The target is a GntR C-terminal domain-containing protein from Burkholderiales: MHIEIDTFRQSIRHGDAAWRTRLQQAFDELAAVEQPVCAEHRLRWEHLNARFHEALIAAHASPWTLKVLRLLTRHGERYRRYAIGLVDSGRDVHAEHREIFELAMAGLEARAALALEAHIRATPDLLLRAQRDGMKVLPG

The starting binder is a nanobody, numbered sequentially rather than by an antibody scheme: DVQLQASGGGSVQAGGSLRLSCVASQNINLDRAAGWYRQVPGSQRERVALIYKSYTEYAGSVEGRFTISRDNAKNSIYLQMNNLKPEDSAVYYCRAYHGGSYWGQGTQVTVSS

Backbone model:
Amino acid sequence: MHIEIDTFRQSIRHGDAAWRTRLQQAFDELAAVEQPVCAEHRLRWEHLNARFHEALIAAHASPWTLKVLRLLTRHGERYRRYAIGLVDSGRDVHAEHREIFELAMAGLEARAALALEAHIRATPDLLLRAQRDGMKVLPG
Amino acid sequence: DVQLQASGGGSVQAGGSLRLSCVASQNINLDRAAGWYRQVPGSQRERVALIYKSYTEYAGSVEGRFTISRDNAKNSIYLQMNNLKPEDSAVYYCRAYHGGSYWGQGTQVTVSS
């Protein structure tokens, strides 16, 4: 988590026009499939979600950093799929991604980092709540 | 197809004031991040003011003299420019970050010494 947040701050600080263009493209593609996220397109959503998170850090991430984050993202995808499958999650995931994106594009580094951190933390908290309520967590 | 309409530019003597307005079409929500930029010929646009919810930010060269504000009912942002200086002469643009980068057409501000 700290590596991703720190890399995101550095990307905002040092990103150029090419980085912003790629981030815009990743956001547009993700936005098209998460309003709302539907079951028949869940795998495409997971792919585009991963691409958006990679795009957020791409201006500063090394090839090694991206490889590590892809591995961690695949493990996190299992939990996200369970959380998204919960009928009453209450999350507006598109609004979360939109805020992160807009703050990054406006160069509001500290606020963007806080928004990304809250977004990343929300999935584990949802799974813990589902387990307390006795909700069945199915494997991916 | 996205329309931001900036207005309120003009000529003024140094020390004077102007108020710029920017109205967005109904499909752009200025309640999120928005701002004012300016451009002198031959230079890149520079941001002079940003507003995000209740947070405002200014370029050091205009802080204390310029005030950005927003009227969500009119889907508008404003730039109050006081104590204008000749170096404030530029074409001023509004920008919205609503899911993308949207720019208004510019409005010319000219400050005479």

The site centers on a target helix carrying charged Arg98, Glu99 and Glu102, followed by nonpolar Leu103, Met105 and Ala106. Loop residue Leu108 and helical Arg111, Gln24 and Phe27 extend the surface. All structures and outcomes here come from comparing computed predictions, not from measurements. Each mutant is judged against the parent sequence, the best design up to that point.

## Mutant 1

Would swapping the parent sequence for Y52R+Y97F improve predicted binding? No, it is a large setback.

In the parent, CDR2 Tyr52 hydrogen-bonds to target Glu99 and rests against Leu103, Leu108 and Arg111, while CDR3 Tyr97 covers target Met105 and Ala106. The mutant has no reliable docking position. Arg52 may be repelled by target Arg111, but this pair cannot separate the two mutations.

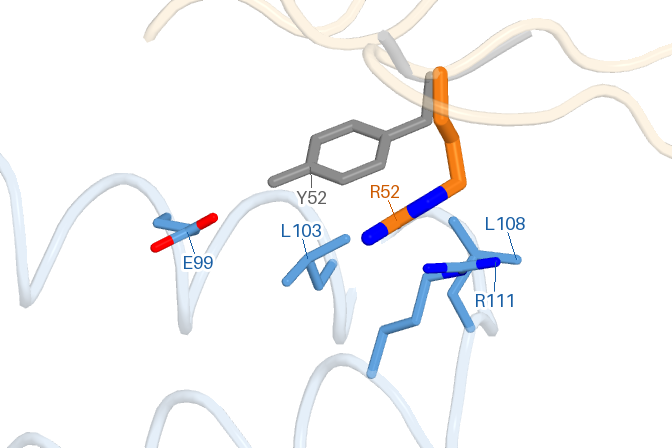
Y52R overlaid on the parent pose, with the old side chain gray, the new one orange, and target Glu99, Leu103, Leu108 and Arg111 blue. The close-ups each come from a single predicted structure, whose polar contacts are dashed; the text goes by what most predictions agree on, which may be fewer bonds.

## Mutant 2

What does R32W+Y52F+K53H do to predicted affinity? It lowers it sharply.

CDR1 Arg32 forms a salt bridge with target Glu102, while CDR2 Tyr52 and Lys53 hold target Glu99 by a hydrogen bond and a salt bridge. No convincing complex emerges for the mutant, plausibly because these acids lose their polar partners all at once.

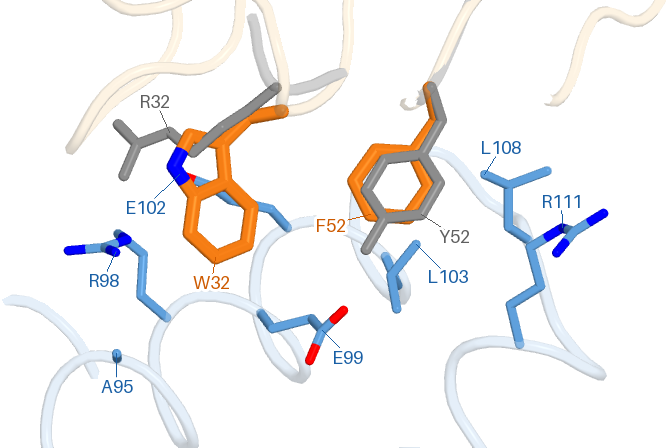
R32W+Y52F overlaid on the parent pose, near target Arg98, Glu99, Glu102 and Leu103.

## Mutant 3

Is any binding benefit expected from E57L+Y97H+G100N? None; the combination is a serious liability.

CDR2 Glu57 only grazes target Leu108, as CDR3 Gly100 does target Gln24 and Phe101. The mutant's placement is uncertain. Polar His97 may suit target Met105 and Ala106 poorly, or the loop may need glycine's flexibility.

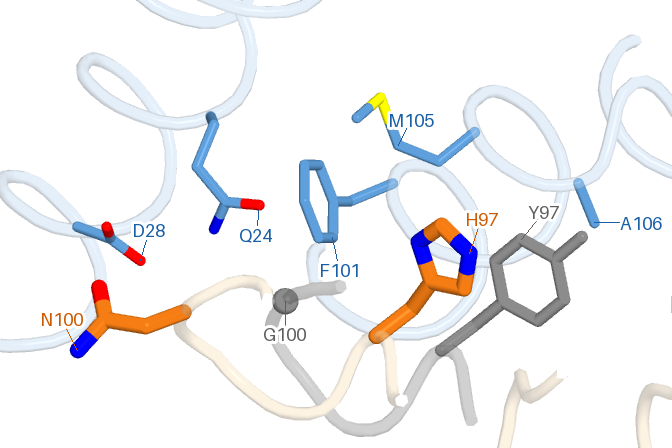
Y97H+G100N beside target Gln24, Phe101, Met105 and Ala106.

## Mutant 4

Would Y55S+G100S make a better predicted binder? No, it makes a far worse one.

CDR2 Tyr55 lies against target Leu108 and Arg111, and the mutant has no dependable pose. Serine is probably too short to replace that ring, although losing Gly100 in CDR3 could also contribute.

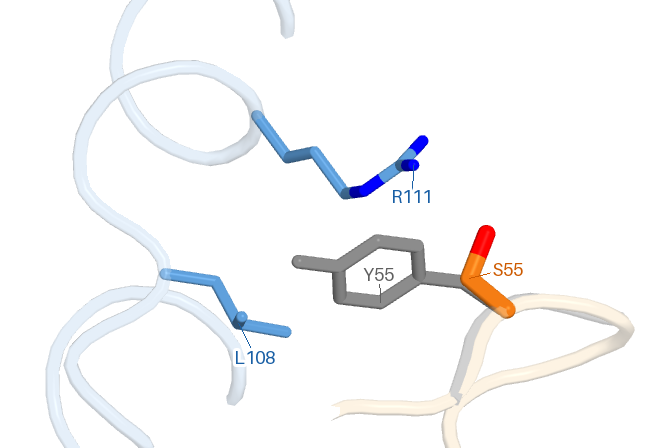
Y55S overlaid on the parent pose, with target Leu108 and Arg111.

## Mutant 5

How does A33D+E57H+S101R affect modelled affinity? It drops steeply.

Binder Ala33 (CDR1), Glu57 (CDR2) and Ser101 (CDR3) merely brush target Ala106, Leu108 and Gln24, respectively, yet the mutant cannot be placed reliably. Losing such light contacts explains little. One possibility is that Asp33 brings a negative charge too near target Glu102.

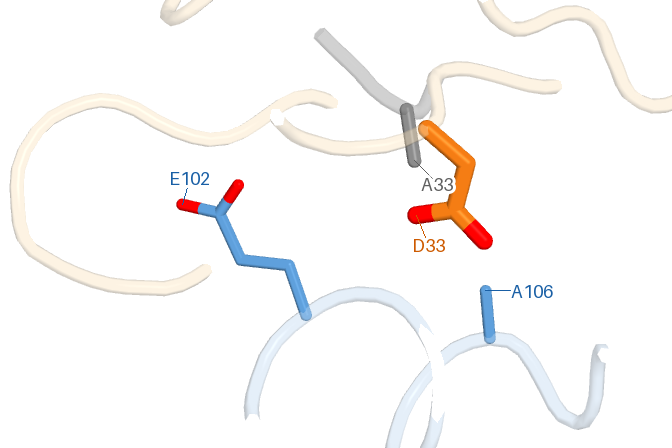
A33D overlaid on the parent pose, with target Glu102 and Ala106.

## Mutant 6

Does A33V+G99E bring any binding benefit? Yes, a predicted benefit.

Where Ala33 hardly reaches the target, the larger Val33 sits against its Glu102 and Ala106. In CDR3, binder Glu99 keeps glycine's backbone hydrogen bonds to target Gln24 and Glu102, and adds packing against Phe27 and Arg98 and a salt bridge to Arg98. That charge may also ease the closeness of target Arg98 to binder Arg32. Either mutation could supply the gain, and both enter the parent sequence.

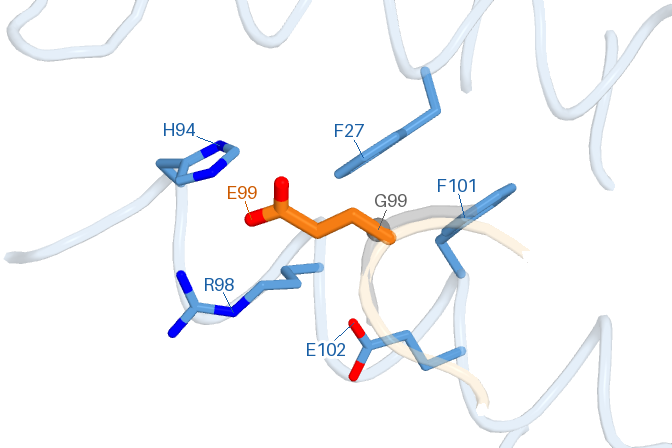
G99E among target Phe27, His94, Arg98, Phe101 and Glu102.

## Mutant 7

Would adopting Y55D+Y97F+E99G improve predicted binding? No, it is a lateral change, and the parent sequence stays.

Binder Asp55 gives up target Leu108 but forms a salt bridge with Arg111, and binder Phe97 adds contact with target Glu102. Returning to Gly99 sacrifices the side-chain contacts with target Phe27 and Arg98. Gains and losses may be cancelling.

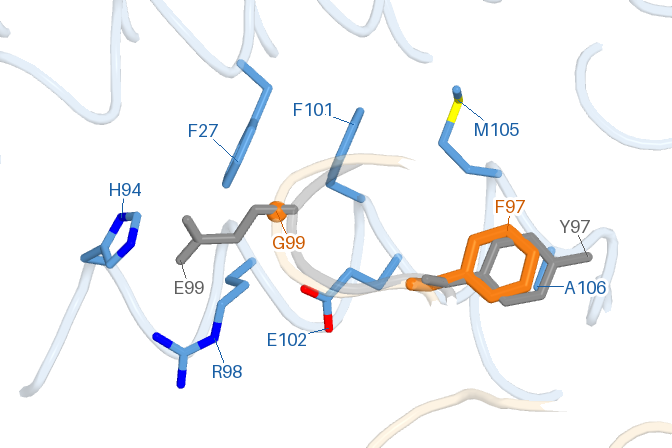
E99G+Y97F with target Phe27, Arg98, Glu102, Met105 and Ala106.

## Mutant 8

What does Y52L+G100H do to computed affinity? It greatly reduces it.

No trustworthy pose remains. Leucine at binder position 52 can offer nonpolar packing but cannot reproduce tyrosine's hydrogen bond to target Glu99. Histidine may also crowd CDR3 where glycine fits, so the cause is unresolved.

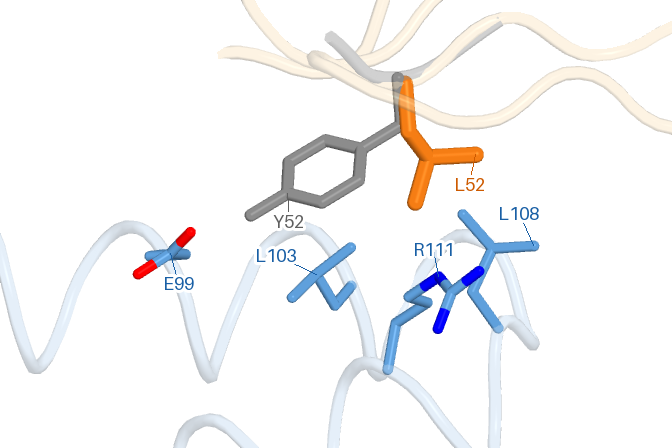
Y52L overlaid on the parent pose, with target Glu99, Leu103, Leu108 and Arg111.

## Mutant 9

Is any binding benefit predicted for R32K? None; it is a major liability.

Binder Arg32 lies along target Arg98 and Glu102 and forms a salt bridge with the latter. Lys32 keeps the charge but only skims Glu102. Arginine's longer reach and flat guanidinium group therefore seem to matter in this part of CDR1.

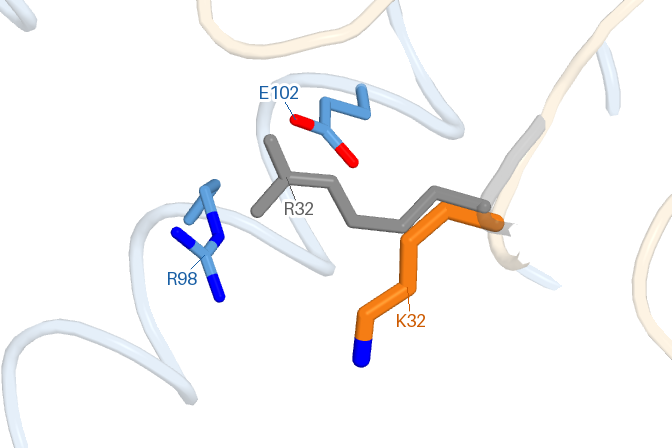
R32K beside target Arg98 and Glu102.

## Mutant 10

Would trading the parent sequence for Y97I improve modelled binding? No, it is a sideways step and is not kept.

Binder Ile97 still covers target Met105 and Ala106 and also meets Glu102. Elsewhere, framework Arg47 gains a hydrogen bond to the backbone of target Gly107, while binder Tyr52 loses its packing against target Arg111. A branched hydrophobic side chain can apparently stand in for tyrosine here.

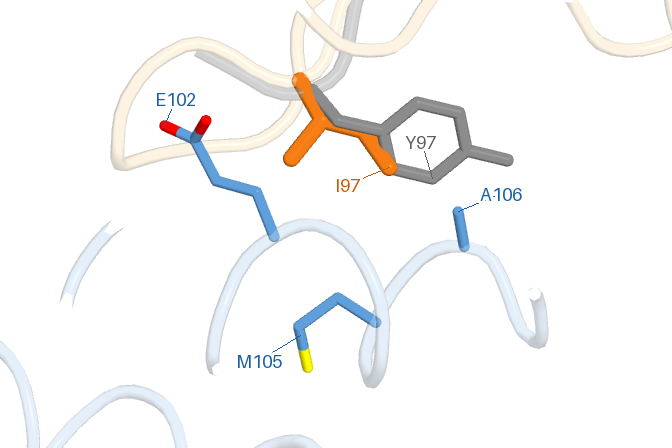
Y97I with target Glu102, Met105 and Ala106.

## Mutant 11

What happens to predicted affinity with Y97R? It falls a long way.

With arginine at this CDR3 position, the binder has no well-defined placement. The likely reason is that target Met105 and Ala106 offer a nonpolar surface, where burying a charge is costly even with target Glu102 nearby.

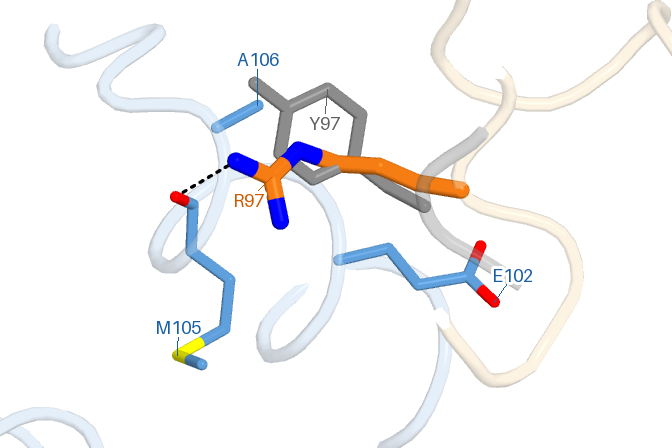
Y97R with target Glu102, Met105 and Ala106.

## Mutant 12

Does Y55G offer any computed binding benefit? None; it does severe harm.

Glycine removes the CDR2 ring that meets target Leu108 and Arg111, and the pose becomes unreliable. Since the Asp55 combination holds its ground, the need may be for a side chain that engages Arg111, whether by packing or by charge. Glycine could also loosen the loop.

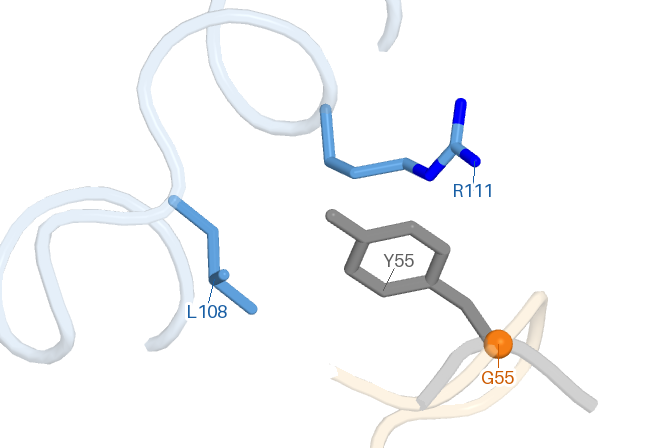
Y55G overlaid on the parent pose, with target Leu108 and Arg111.

## Mutant 13

Would switching to L50S+Y52W+Y97H strengthen predicted binding? No, it is a major setback.

The mutant yields no credible complex. In CDR2, Ser50 shortens the side chain that touches target Leu108, and bulky Trp52 lacks the hydroxyl that reaches target Glu99. In CDR3, His97 brings a more polar ring to target Met105 and Ala106. Any of these could be responsible.

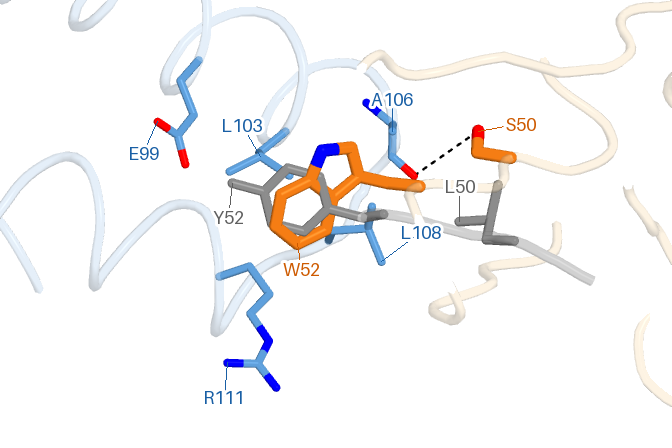
Y52W+L50S with target Glu99, Leu103, Ala106, Leu108 and Arg111.

## Mutant 14

What does Y97M do to predicted affinity? Nothing meaningful; it holds steady, and the parent sequence is retained.

Binder Met97 keeps target Met105 and exchanges Ala106 for Glu102. Binder Val33 reaches target Leu108, and binder Arg47 and Glu99 gain hydrogen bonds to the target's Gly107 backbone and His94, respectively. Binder Tyr52, however, loses its packing against target Arg111. Extra contacts need not add up to a better design.

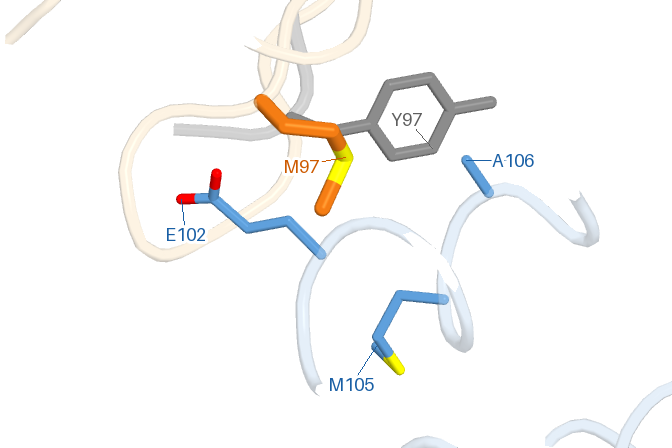
Y97M with target Glu102, Met105 and Ala106.

## Mutant 15

Is there any binding benefit from Y97F alone? Yes, a benefit is predicted, and Phe97 joins the parent sequence.

The new ring keeps target Met105 and Ala106 and also lies against Glu102. Shedding the hydroxyl may let it settle more closely on this largely nonpolar patch. In hindsight, the accompanying mutations probably account for the loss in mutant 1 and mask a gain in mutant 7.

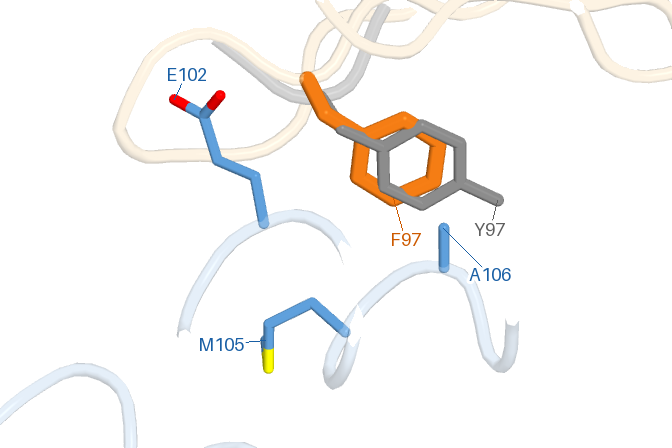
Y97F with target Glu102, Met105 and Ala106.

## Mutant 16

Would replacing the parent sequence with I28V+T56A improve computed binding? No, it comes out about level and is not adopted.

Neither position 28 in CDR1 nor position 56 in CDR2 makes lasting contact with the target, before or after mutation, which fits the neutral result.

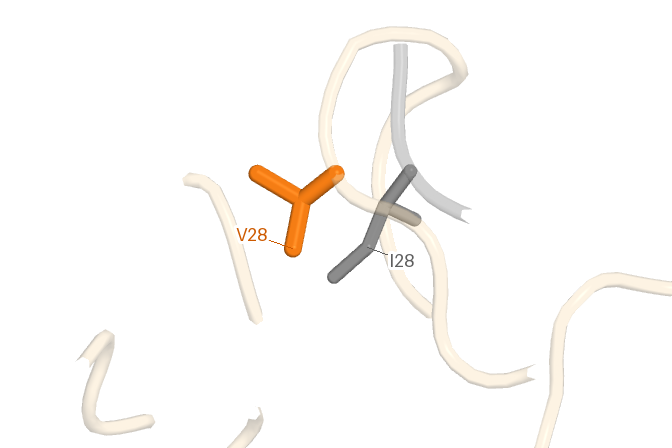
I28V, with no target residue near enough to draw.

## Mutant 17

What does I28V+D31S+Y52H do to modelled affinity? It raises it, and all three mutations are carried forward.

Binder His52 keeps the hydrogen bond to target Glu99 and the packing against Leu103. It no longer packs against Glu99, but adds a hydrogen bond to target Arg111. Histidine can donate and accept at once, which may suit a spot between an acid and a base. CDR1 Val28 and Ser31 make no persistent target contact, so His52 is the likeliest contributor, though it is never tested alone.

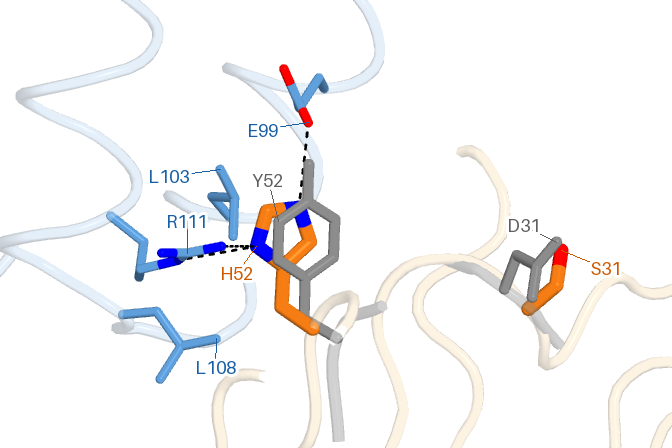
Y52H+D31S with target Glu99, Leu103, Leu108 and Arg111.

## Mutant 18

Is any binding benefit expected from F97L? None; it is a liability, so Phe97 stays.

Binder Leu97 touches target Glu102, Met105 and Ala106 just as phenylalanine does, so the contacts do not explain the loss. A broad, flat ring may simply fit this surface better.

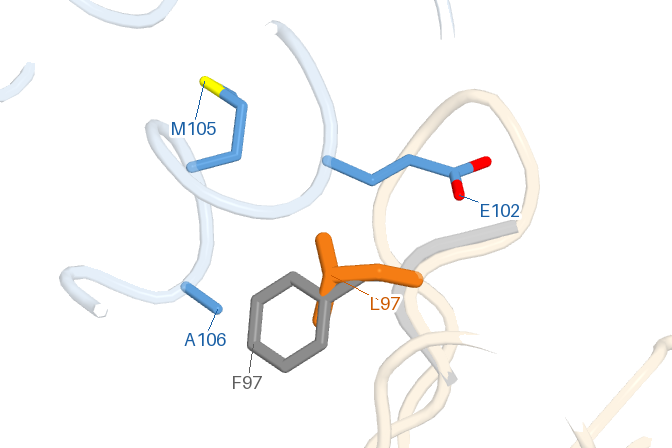
F97L with target Glu102, Met105 and Ala106.

## What the predictions favor

The best design carries I28V+D31S+A33V+Y52H+Y97F+G99E and has a confidently modelled interface, with far better predicted binding than the starting nanobody: DVQLQASGGGSVQAGGSLRLSCVASQNVNLSRVAGWYRQVPGSQRERVALIHKSYTEYAGSVEGRFTISRDNAKNSIYLQMNNLKPEDSAVYYCRAFHEGSYWGQGTQVTVSS

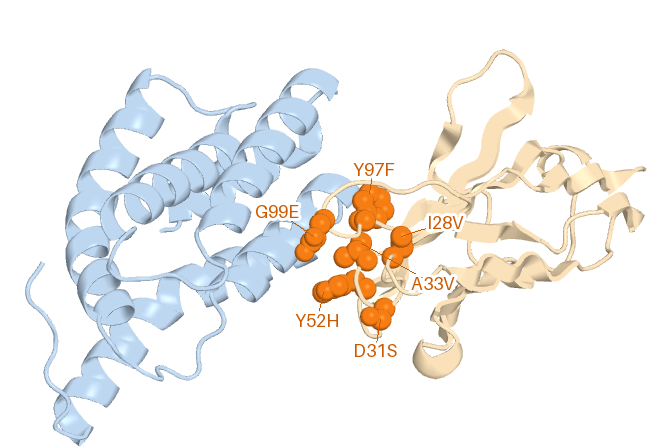
The final complex, with the target pale blue, the binder pale orange and side chains that differ from the start as orange spheres.

The predictions favor a binder that gives the helix's charges well-shaped partners. Binder Arg32 pairs with target Glu102, and binder Lys53 with target Glu99. The binder's own Glu99 pairs with target Arg98 while its backbone holds target Gln24 and Glu102. Binder position 52 appears to need a hydrogen-bonding ring of modest size, with histidine linking target Glu99 and Arg111.

Over the nonpolar patch, phenylalanine is the preferred residue at binder position 97, covering target Met105 and Ala106; tyrosine, isoleucine and methionine are workable. Binder Val33 fits against target Glu102 and Leu103, binder Leu50 and Glu57 meet target Leu108, and binder Tyr55 rests on target Arg111. Framework Arg47 adds a hydrogen bond to the backbone of target Ala106.

The clearest things to avoid in the binder are lysine at 32, glycine at 55 and arginine at 97, with leucine at 97 a smaller step down. Other replacements for Tyr52, histidine at 97, aspartate at 33 and changes to Gly100 are also suspect, although they are seen only in combinations.